# Nanobody substitutions against cyclic pyranopterin monophosphate synthase

A lone phenylalanine is the only aromatic residue at this site on cyclic pyranopterin monophosphate synthase from Caulobacter vibrioides. Around it lie β-strands rich in small side chains, along with several charged residues and the C-terminal tail.

Target sequence: MSKLTHIDDQGRARMVDVSEKPATAREAVAAGFVRMSAETLALAISGSGRKGDVRAVAELAGVMAAKKTSDLIPLCHPLALSKVEVAVEPADGGLSVTARVKTTGPTGVEMEALTAASVACLTIYDMLKAAEKGMVIEAVRLLEKTGGKSGDWKADQP

Starting nanobody (VHH): EVQLVESGGGLVQPGGSLRLSCAASGFPLSIYYMSWVRQAPGKGLEWIGRIDYIGYKSYNPSLKSLVTISRDNSKNTLYLQMNSLRAEDTATYYCAKGASFGAPPDNLDALEYWGQGTTVTVSS

Here is the predicted structure of the unmutated complex.
């Protein structure tokens, strides 16, 4: 059975002690999607939305959120991130979000990538909600990660 | 080793339908952007469409009514269904793998690995 890493022997939440772990190169890619009608998607792409260029603002919001992950996710360690990239791309049915985060540090960056993708999705929703409150944020997930003691991982391995 | 092998091409009459397959090996296709691209004889590359990591699709607007992209993750295989084929759809059809991180869907420079292609000829 896997051990829970953020629970002490009294069942209470705690941060993992990383003071003796080596700093190594780590990367993660996470994804999200905002489902919307064709009319709302056309508005998002045209730049006619109420708050300007939806995709550029969501990409920036995701980058800023990655840097604030330890402020938002209580048991995550603060990390110095060496790279944060967020891409928002149109597809049939909505806007696709991916986030790629790199660090050299004692813990992985899965939460930073997931936080970036999530906040980019929230920003898309916020900017388009006057047109469609029924949008759905879906499929927020980790796609792959590299580095660290546990090694590389990819979702949906054949 | 990353490999992409297209199949299902051949001769078809105008108005007909054809389904192309792309068998992927060496990676799980479900977490990468996967694209179809074609090249008519004597012409440049034309982007057809792309499927993303959770199954959402983007299509070249000029082809959207004629094509459907799908995949079967259990077989690690990508498909292109083509309907109402015309002589101008004669081309070599390629399957290509992008990254897990997004780029504009019609940006062919973002495609990392290409299959060898399968030829479709639409002729009476």
């Amino acid at each position: 059975m896997s051990k829970l890493t953020h629970i002490d022997d009294q069942g209470r939440a705690r941060m993992v002690d990383v003071s003796e772990k080596p700093a190594t190169a780590r990367e993660a890619v996470a994804a999200g999607f905002v489902r919307m009608s064709a009319e709302t998607l056309a508005l998002a792409i045209s730049g006619s939305g109420r708050k300007g260029d939806v995709r550029a603002v969501a990409e920036l919001a995701g980058v800023m959120a990655a840097k604030k992950t330890s402020d938002l996710i209580p048991l995550c360690h603060p990390l110095a991130l060496s790279k944060v990239e967020v891409a928002v791309e149109p597809a049939d049915g909505g806007l696709s979000v991916t986030a790629r985060v790199k660090t050299t540090g004692p813990t992985g960056v899965e939460m930073e990538a997931l936080t970036a993708a999530s906040v980019a999705c929230l920003t898309i929703y916020d900017m388009l909600k006057a047109a469609e409150k029924g949008m759905v944020i879906e499929a927020v997930r980790l796609l792959e990660k590299t580095g660290g003691k546990s090694g590389d991982w990819k979702a949906d391995q054949p | 080793e990353v490999q992409l092998v297209e199949s299902g091409g051949g001769l078809v009459q105008p108005g007909g339908s054809l389904r192309l397959s792309c068998a992927a090996s060496g990676f799980p296709l479900s977490i990468y952007y996967m694209s179809w691209v074609r090249q008519a004889p004597g012409k440049g590359l034309e982007w057809i469409g792309r499927i993303d990591y959770i199954g959402y699709k983007s299509y070249n607007p000029s082809l959207k009514s004629l094509v459907t992209i799908s995949r079967d993750n259990s077989k690690n295989t990508l498909y292109l269904q083509m309907n109402s084929l015309r002589a101008e759809d004669t081309a070599t059809y390629y399957c290509a793998k992008g990254a897990s991180f997004g780029a504009p869907p019609d940006n062919l420079d973002a495609l990392e690995y290409w299959g060898q292609g399968t030829t479709v000829t639409v002729s009476s």

The structures and binding effects described here may be plausible, but all were predicted and none measured. Numbering is sequential along each chain rather than by an antibody scheme, and every substitution was in the binder. Each trial was compared with the best design so far, called the reference.

## Trial 1: S100T

Ser100 in CDR3 hydrogen-bonded to target Glu144. With threonine there, predicted binding was about the same, and the starting design remained the reference. Thr100 kept the bond and added packing against target Leu143 and Glu144, apparently too little to matter.

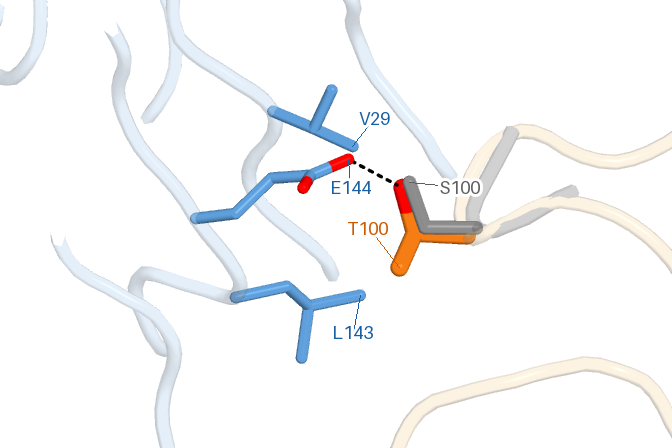
S100T beside target Val29, Leu143 and Glu144, with the old side chain gray, the new one orange and target residues blue. The close-ups each come from a single predicted structure, whose polar contacts are dashed; the description keeps to bonds found in a majority of the models.

## Trial 2: P28T/D52I/Y53F/A103G

Pro28 in CDR1 lay against the target's tail, Asp52 in CDR2 grazed target Phe33 and Ser96, and Ala103 in CDR3 grazed target Glu89. Tyr53 in CDR2 contacted target Ala31, Thr98 and Leu143, and hydrogen-bonded to Ser96 and the Gly32 and Val97 backbone.

The variant was roughly level by the score and was not kept. Phe53 lost those bonds and Thr28 touched less of the tail, perhaps offset by Ile52 settling against target Phe33.

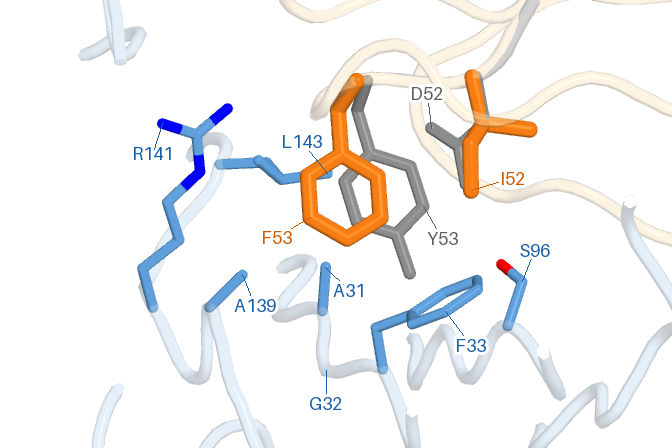
Y53F and D52I with target Ala31, Phe33, Ser96 and Leu143.

## Trial 3: P28T/Y53F/S100T/G102A

Pro28 met the target's tail, Tyr53 its strands and Ser100 its Glu144, while the backbone of Gly102 in CDR3 bonded to target Thr98. Replacing all four brought a large predicted loss.

Ala102 kept the backbone bond, but Thr100 lost Glu144, Phe53 lacked the tyrosine's strand bonds, and binder Ser30 and Ile31 lost contacts with target Asp156. The combination may have shifted the binder.

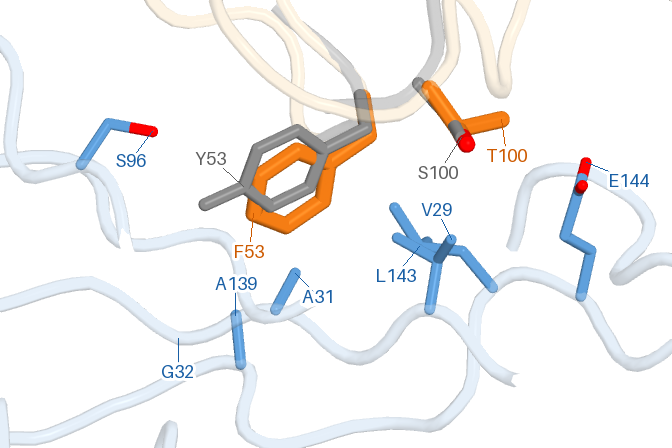
Y53F and S100T with target Val29, Ala31, Leu143 and Glu144.

## Trial 4: P28T/I54A/S100T/G102A

Pro28, Ser100 and Gly102, which met the target's tail, Glu144 and Thr98, were replaced again. So was Ile54 in CDR2, which rested on target Phe33 and Ala139. Predicted binding was stronger, and this variant became the reference.

Ala54 only brushed target Ala139, while binder Tyr53 gained packing and a backbone hydrogen bond there. Thr100 held target Leu143 and Glu144. A smaller residue at 54 may have let the neighboring ring settle, although no substitution could be credited alone.

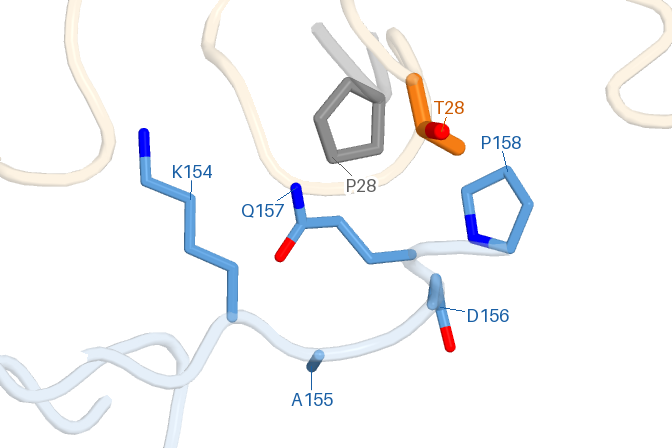
P28T beside the target's tail, Lys154 to Pro158.

## Trial 5: D52I/Y53F/N107D

Asp52 grazed target Phe33 and Ser96, and Asn107 in CDR3 had no stable contact. Tyr53 now lay against target Ala31, Ala139, Arg141 and Leu143, bonding to the Gly32 and Ala139 backbone. The variant was probably inferior by the score and was set aside.

Phe53 lost both bonds, and binder Ser30 and Ile31 lost contacts with target Asp156, either of which might have contributed. Asp107 found no steady partner.

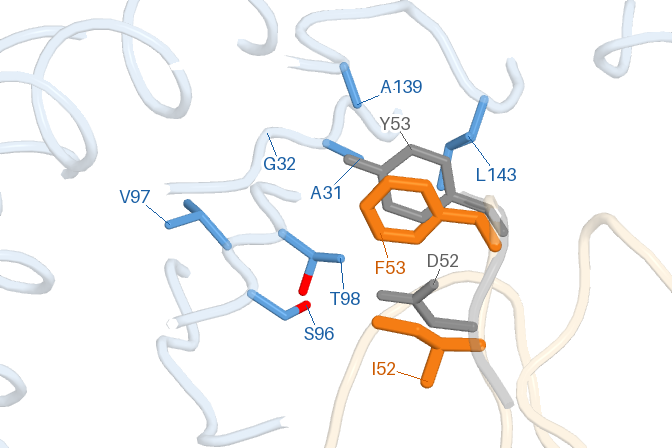
Y53F and D52I near target Ala31, Gly32, Ser96 and Ala139.

## Trial 6: D52I

Asp52, in light contact with target Phe33 and Ser96, was replaced alone. There was no clear predicted gain or loss, so the reference stood. Ile52 merely brushed Ser96, and binder Tyr33 lost its bond to that serine. The acidic group appeared dispensable.

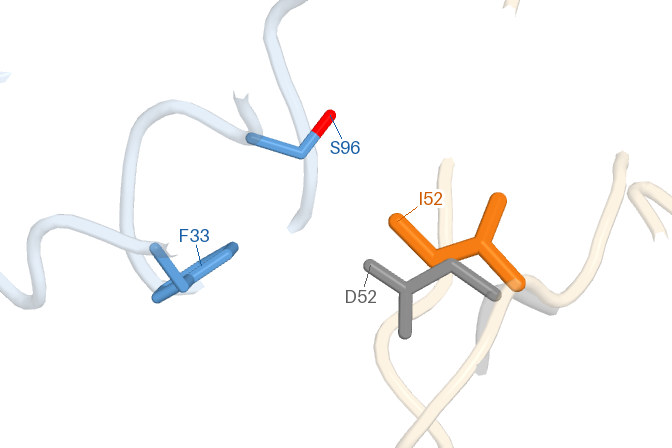
D52I with target Phe33 and Ser96.

## Trial 7: Y53F/S58N/A103G

Tyr53 bonded to the target backbone at Gly32 and Ala139, Ser58 in CDR2 did so at Pro90, and Ala103 grazed target Glu89. Predicted binding became far weaker.

Asn58 kept the Pro90 bond and reached target Ala91. However, Phe53 made no hydrogen bonds, binder Thr100 lost its bond to target Glu144, and binder Ile31 left target Leu143. The cost seemed to be spread over all three CDRs.

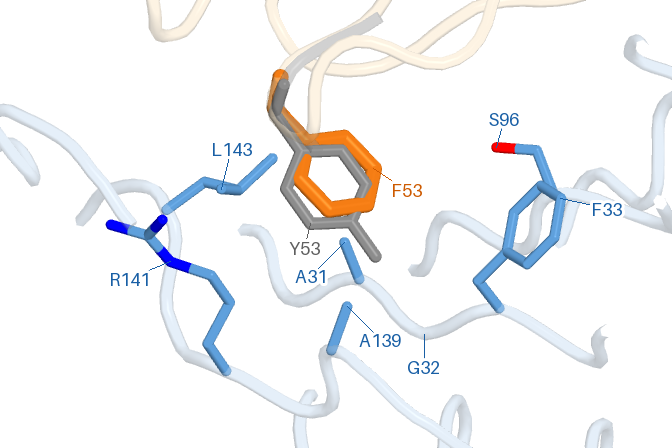
Y53F among target Ala31, Ala139, Arg141 and Leu143.

## Trial 8: D52S/T100W/F101V/A102V

Phe101 in CDR3 spanned two target strands, from Glu85 to Ala87 and from Thr98 to Arg100. Its neighbors Thr100 and Ala102 bonded to target Glu144 and Thr98, while Asp52 made only light contact. The predicted loss was large.

The binder could not be placed reliably, leaving no contacts to interpret. Removing a broad aromatic ring while enlarging both neighbors plausibly spoiled the fit of CDR3.

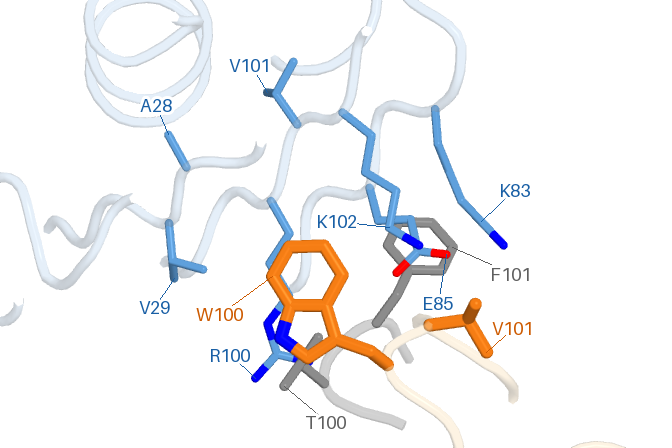
F101V and T100W near target Val29, Glu85 and Arg100, with the old binder laid onto the new pose.

## Trial 9: D52I/Y53H/K57T/T100I

Asp52 grazed target Phe33, Tyr53 covered target Ala31 and Leu143, and Thr100 bonded to target Glu144. Lys57 in CDR2 paired backbone to backbone with target Asp92. By the score the variant about tied with the reference, which stayed.

His53 covered the same patch and bonded to target Ser96, Thr57 preserved the backbone pairing, and Ile100 lay against target Val29, Leu143 and Glu144. Packing may have compensated for the lost hydrogen bonds.

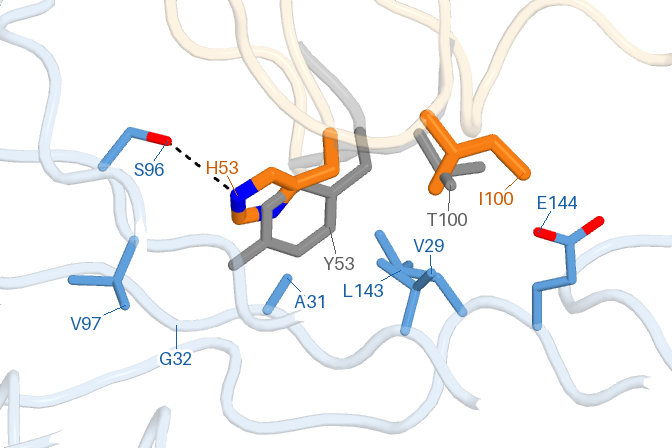
Y53H and T100I with target Val29, Ser96, Leu143 and Glu144.

## Trial 10: Y53F

This substitution removed only the hydroxyl of Tyr53, a residue bonded to the target's Gly32 and Ala139 backbone. Predicted binding hardly changed, and the reference was retained. Phe53 sat against target Ala31, Gly32 and Leu143, suggesting that the ring mattered more than the hydrogen bonds.

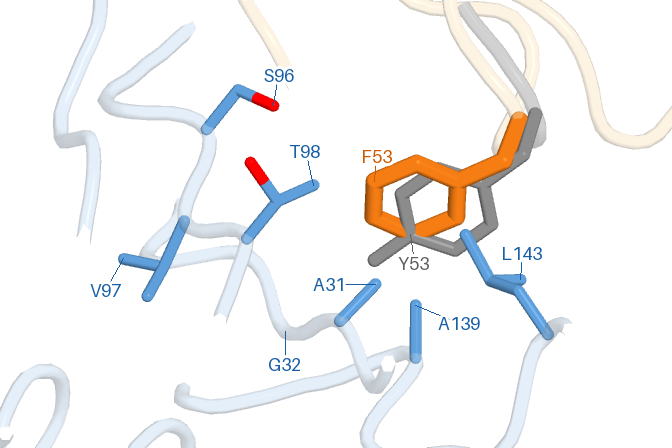
Y53F with target Ala31, Gly32, Ala139 and Leu143.

## Trial 11: Y53F/S58N/A99S

Tyr53 and Ser58 both bonded to the target backbone, whereas binder Ala99 in CDR3 had no lasting contact. The variant proved inferior by the score.

Asn58 held target Pro90 and Ala91, Ser99 brushed target Arg100, and CDR1 lost contacts with target Leu143 and Asp156. Since Y53F alone had been neutral, the other substitutions or their combination with it were the likelier cause.

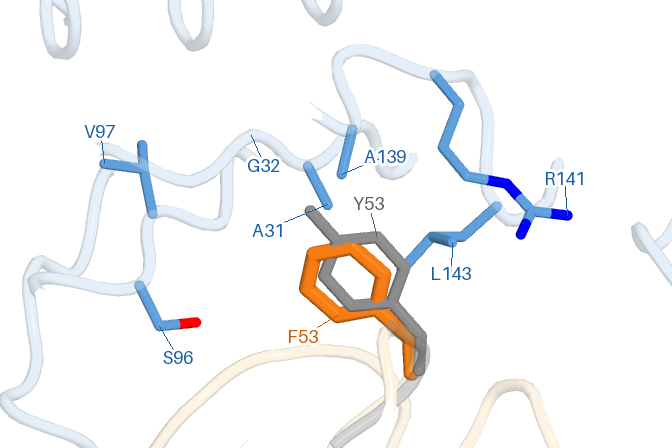
Y53F beside target Ala31, Gly32, Arg141 and Leu143.

## Trial 12: Y53L

Leucine replaced Tyr53, whose ring lay against target Ala31, Ala139, Arg141 and Leu143. Predicted binding was much weaker, and no dependable pose emerged. Because phenylalanine and histidine could be tolerated, this patch probably needed a flat ring, which a branched aliphatic side chain could not imitate.

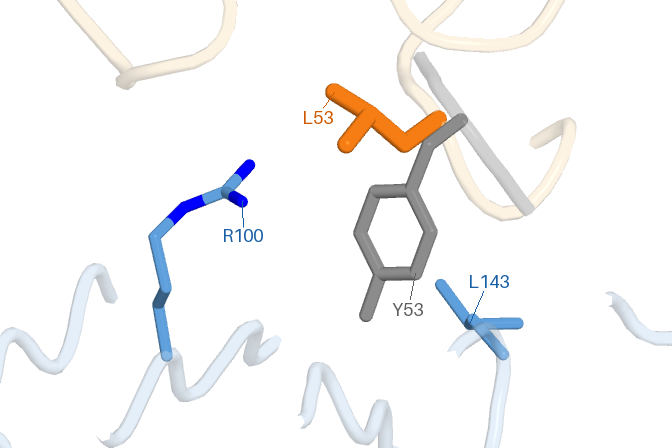
Y53L near target Arg100 and Leu143, with the old binder laid onto the new pose.

## Trial 13: S58N

Ser58, which bonded to the backbone of target Pro90, became asparagine. The result was a predicted loss.

Asn58 leaned on target Ala91 without the bond. Yet that bond had vanished harmlessly in trials 9 and 10, so the contacts did not fully explain the result. The larger amide may have fitted this spot poorly.

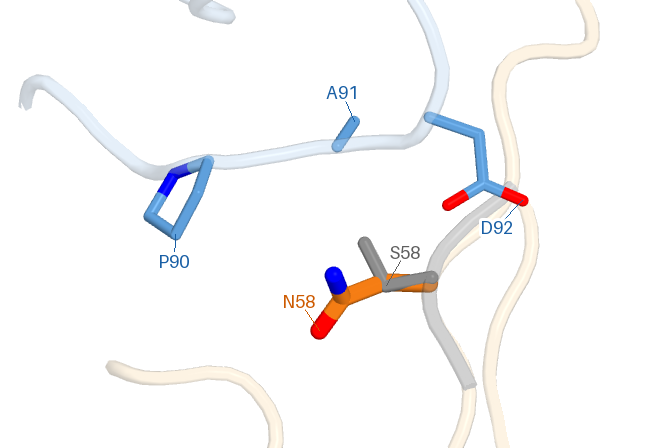
S58N with target Pro90, Ala91 and Asp92.

## Trial 14: Y53Q/S58W/F101E

Tyr53 and Phe101 both laid rings on the target's strands, and Ser58 bonded to target Pro90. With all three replaced, the design was far inferior by the score.

Its placement was uncertain. Likely causes included the loss of both rings, the bulk of Trp58 and a negative charge introduced near target Glu85.

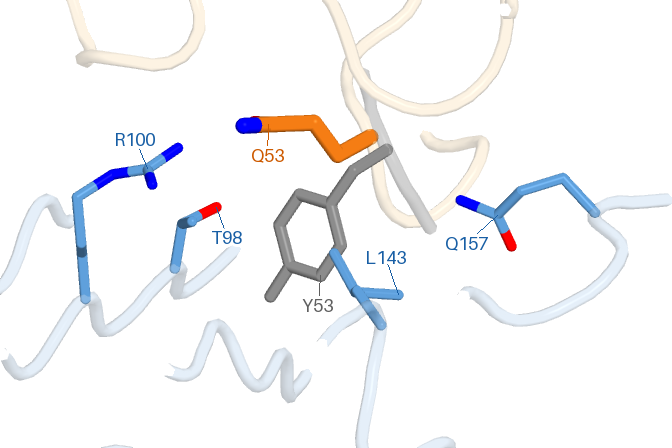
Y53Q near target Thr98, Arg100, Leu143 and Gln157, with the old binder laid onto the new pose.

## Trial 15: D52I/Y53F/A99S

Asp52 lightly touched target Phe33 and Ser96, Tyr53 bonded to target Gly32 and Ala139, and binder Ala99 had no steady partner. Together the substitutions gave a predicted gain and were carried forward as the new reference.

Phe53 nestled against target Ala31, Gly32, Ser96, Thr98 and Leu143, and binder Tyr56 reached target Ala139. Ile52 and Ser99 made only glancing contacts. D52I and Y53F had each been neutral and A99S was never tested alone, so the gain may have reflected a joint adjustment of packing.

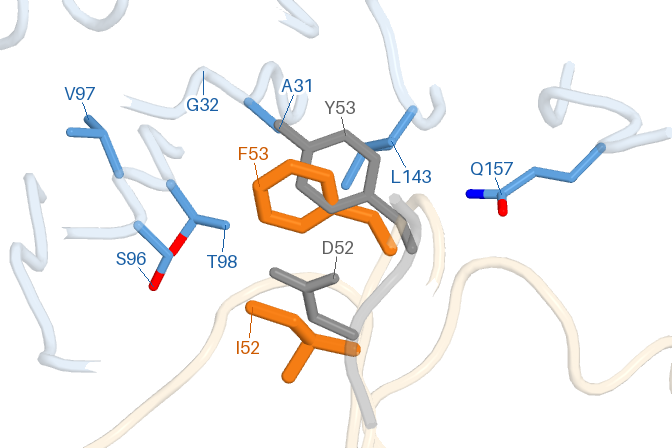
Y53F and D52I with target Ala31, Gly32, Ser96, Thr98 and Leu143.

## Trial 16: F53H/S58N/F101I/A102P

Phe53 and Phe101 covered the target's strands, Ser58 now rested on target Ala91, and the Ala102 backbone bonded to target Thr98. A large predicted loss followed.

His53 stayed on its patch, but Ile101 reached only target Glu85 and Arg100. Pro102, which has no backbone NH, lost the Thr98 bond. These CDR3 changes probably mattered, though S58N had also been unfavorable alone.

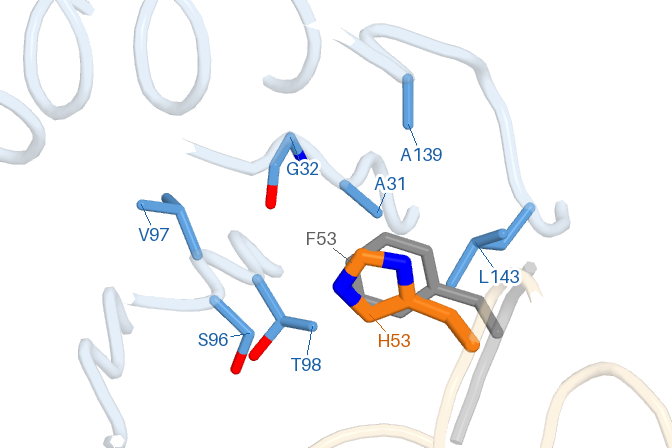
F53H among target Ala31, Gly32, Ser96 and Leu143.

## Trial 17: A102G

Ala102, bonded through its backbone to target Thr98, was returned to glycine. This variant was superior by the score and became the reference.

Gly102 made the same bond and no contact was added, so the contacts offered no explanation. Glycine may have eased the backbone conformation beside binder Phe101, in which case trial 4 improved despite G102A.

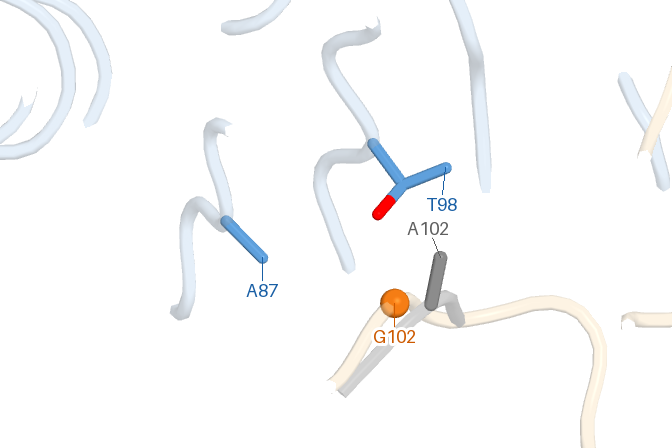
A102G with target Ala87 and Thr98.

## Trial 18: F101I/G102P/P104V

Within CDR3, Phe101 bridged two target strands, Gly102 bonded to target Thr98, and Pro104 grazed target Glu89. The variant had far weaker predicted binding, and the reference stood.

Ile101 touched only target Arg100. Pro102 took over much of the ring's former surface but lacked the backbone bond, while Val104 stayed peripheral. Proline packing apparently could not replace the ring and the bond together.

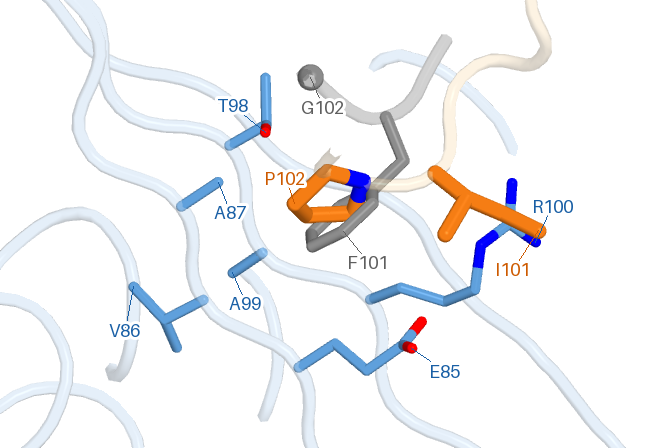
F101I and G102P with target Glu85 to Ala87 and Thr98 to Arg100.

## The best design and what the target wants

The design from trial 17 ranked highest, with far stronger predicted binding than the start. It carried P28T/D52I/Y53F/I54A/A99S/S100T.

Final sequence: EVQLVESGGGLVQPGGSLRLSCAASGFTLSIYYMSWVRQAPGKGLEWIGRIIFAGYKSYNPSLKSLVTISRDNSKNTLYLQMNSLRAEDTATYYCAKGSTFGAPPDNLDALEYWGQGTTVTVSS

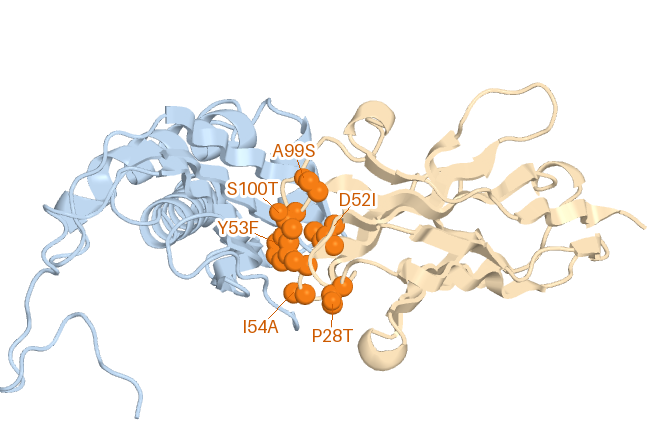
The final complex, with the target pale blue, the binder pale orange and side chains that differ from the start as orange spheres.

The predictions favored two binder rings laid against the target's strands. At position 53, over target Ala31 and Leu143, phenylalanine or tyrosine served, and histidine was tolerated in one combination. At 101, phenylalanine covered the surface around target Ala87 and Thr98. Every variant lacking it fared far worse, although each also carried other substitutions.

Beside that ring, the predictions preferred glycine to alanine at 102, with its backbone bonded to target Thr98. Position 100 accepted serine, threonine or, in one combination, isoleucine near target Glu144, and serine was preferred to asparagine at 58. Polar contacts completed the modelled interface: binder Ser30 and Tyr32 held the target's tail, binder Tyr56 bonded to target Glu138 while resting on Phe33, and the binder's Lys57 backbone and framework Lys64 engaged target Asp92.

The predictions argued against non-aromatic residues at 53 or 101, asparagine at 58, and combinations placing proline or valine at 102.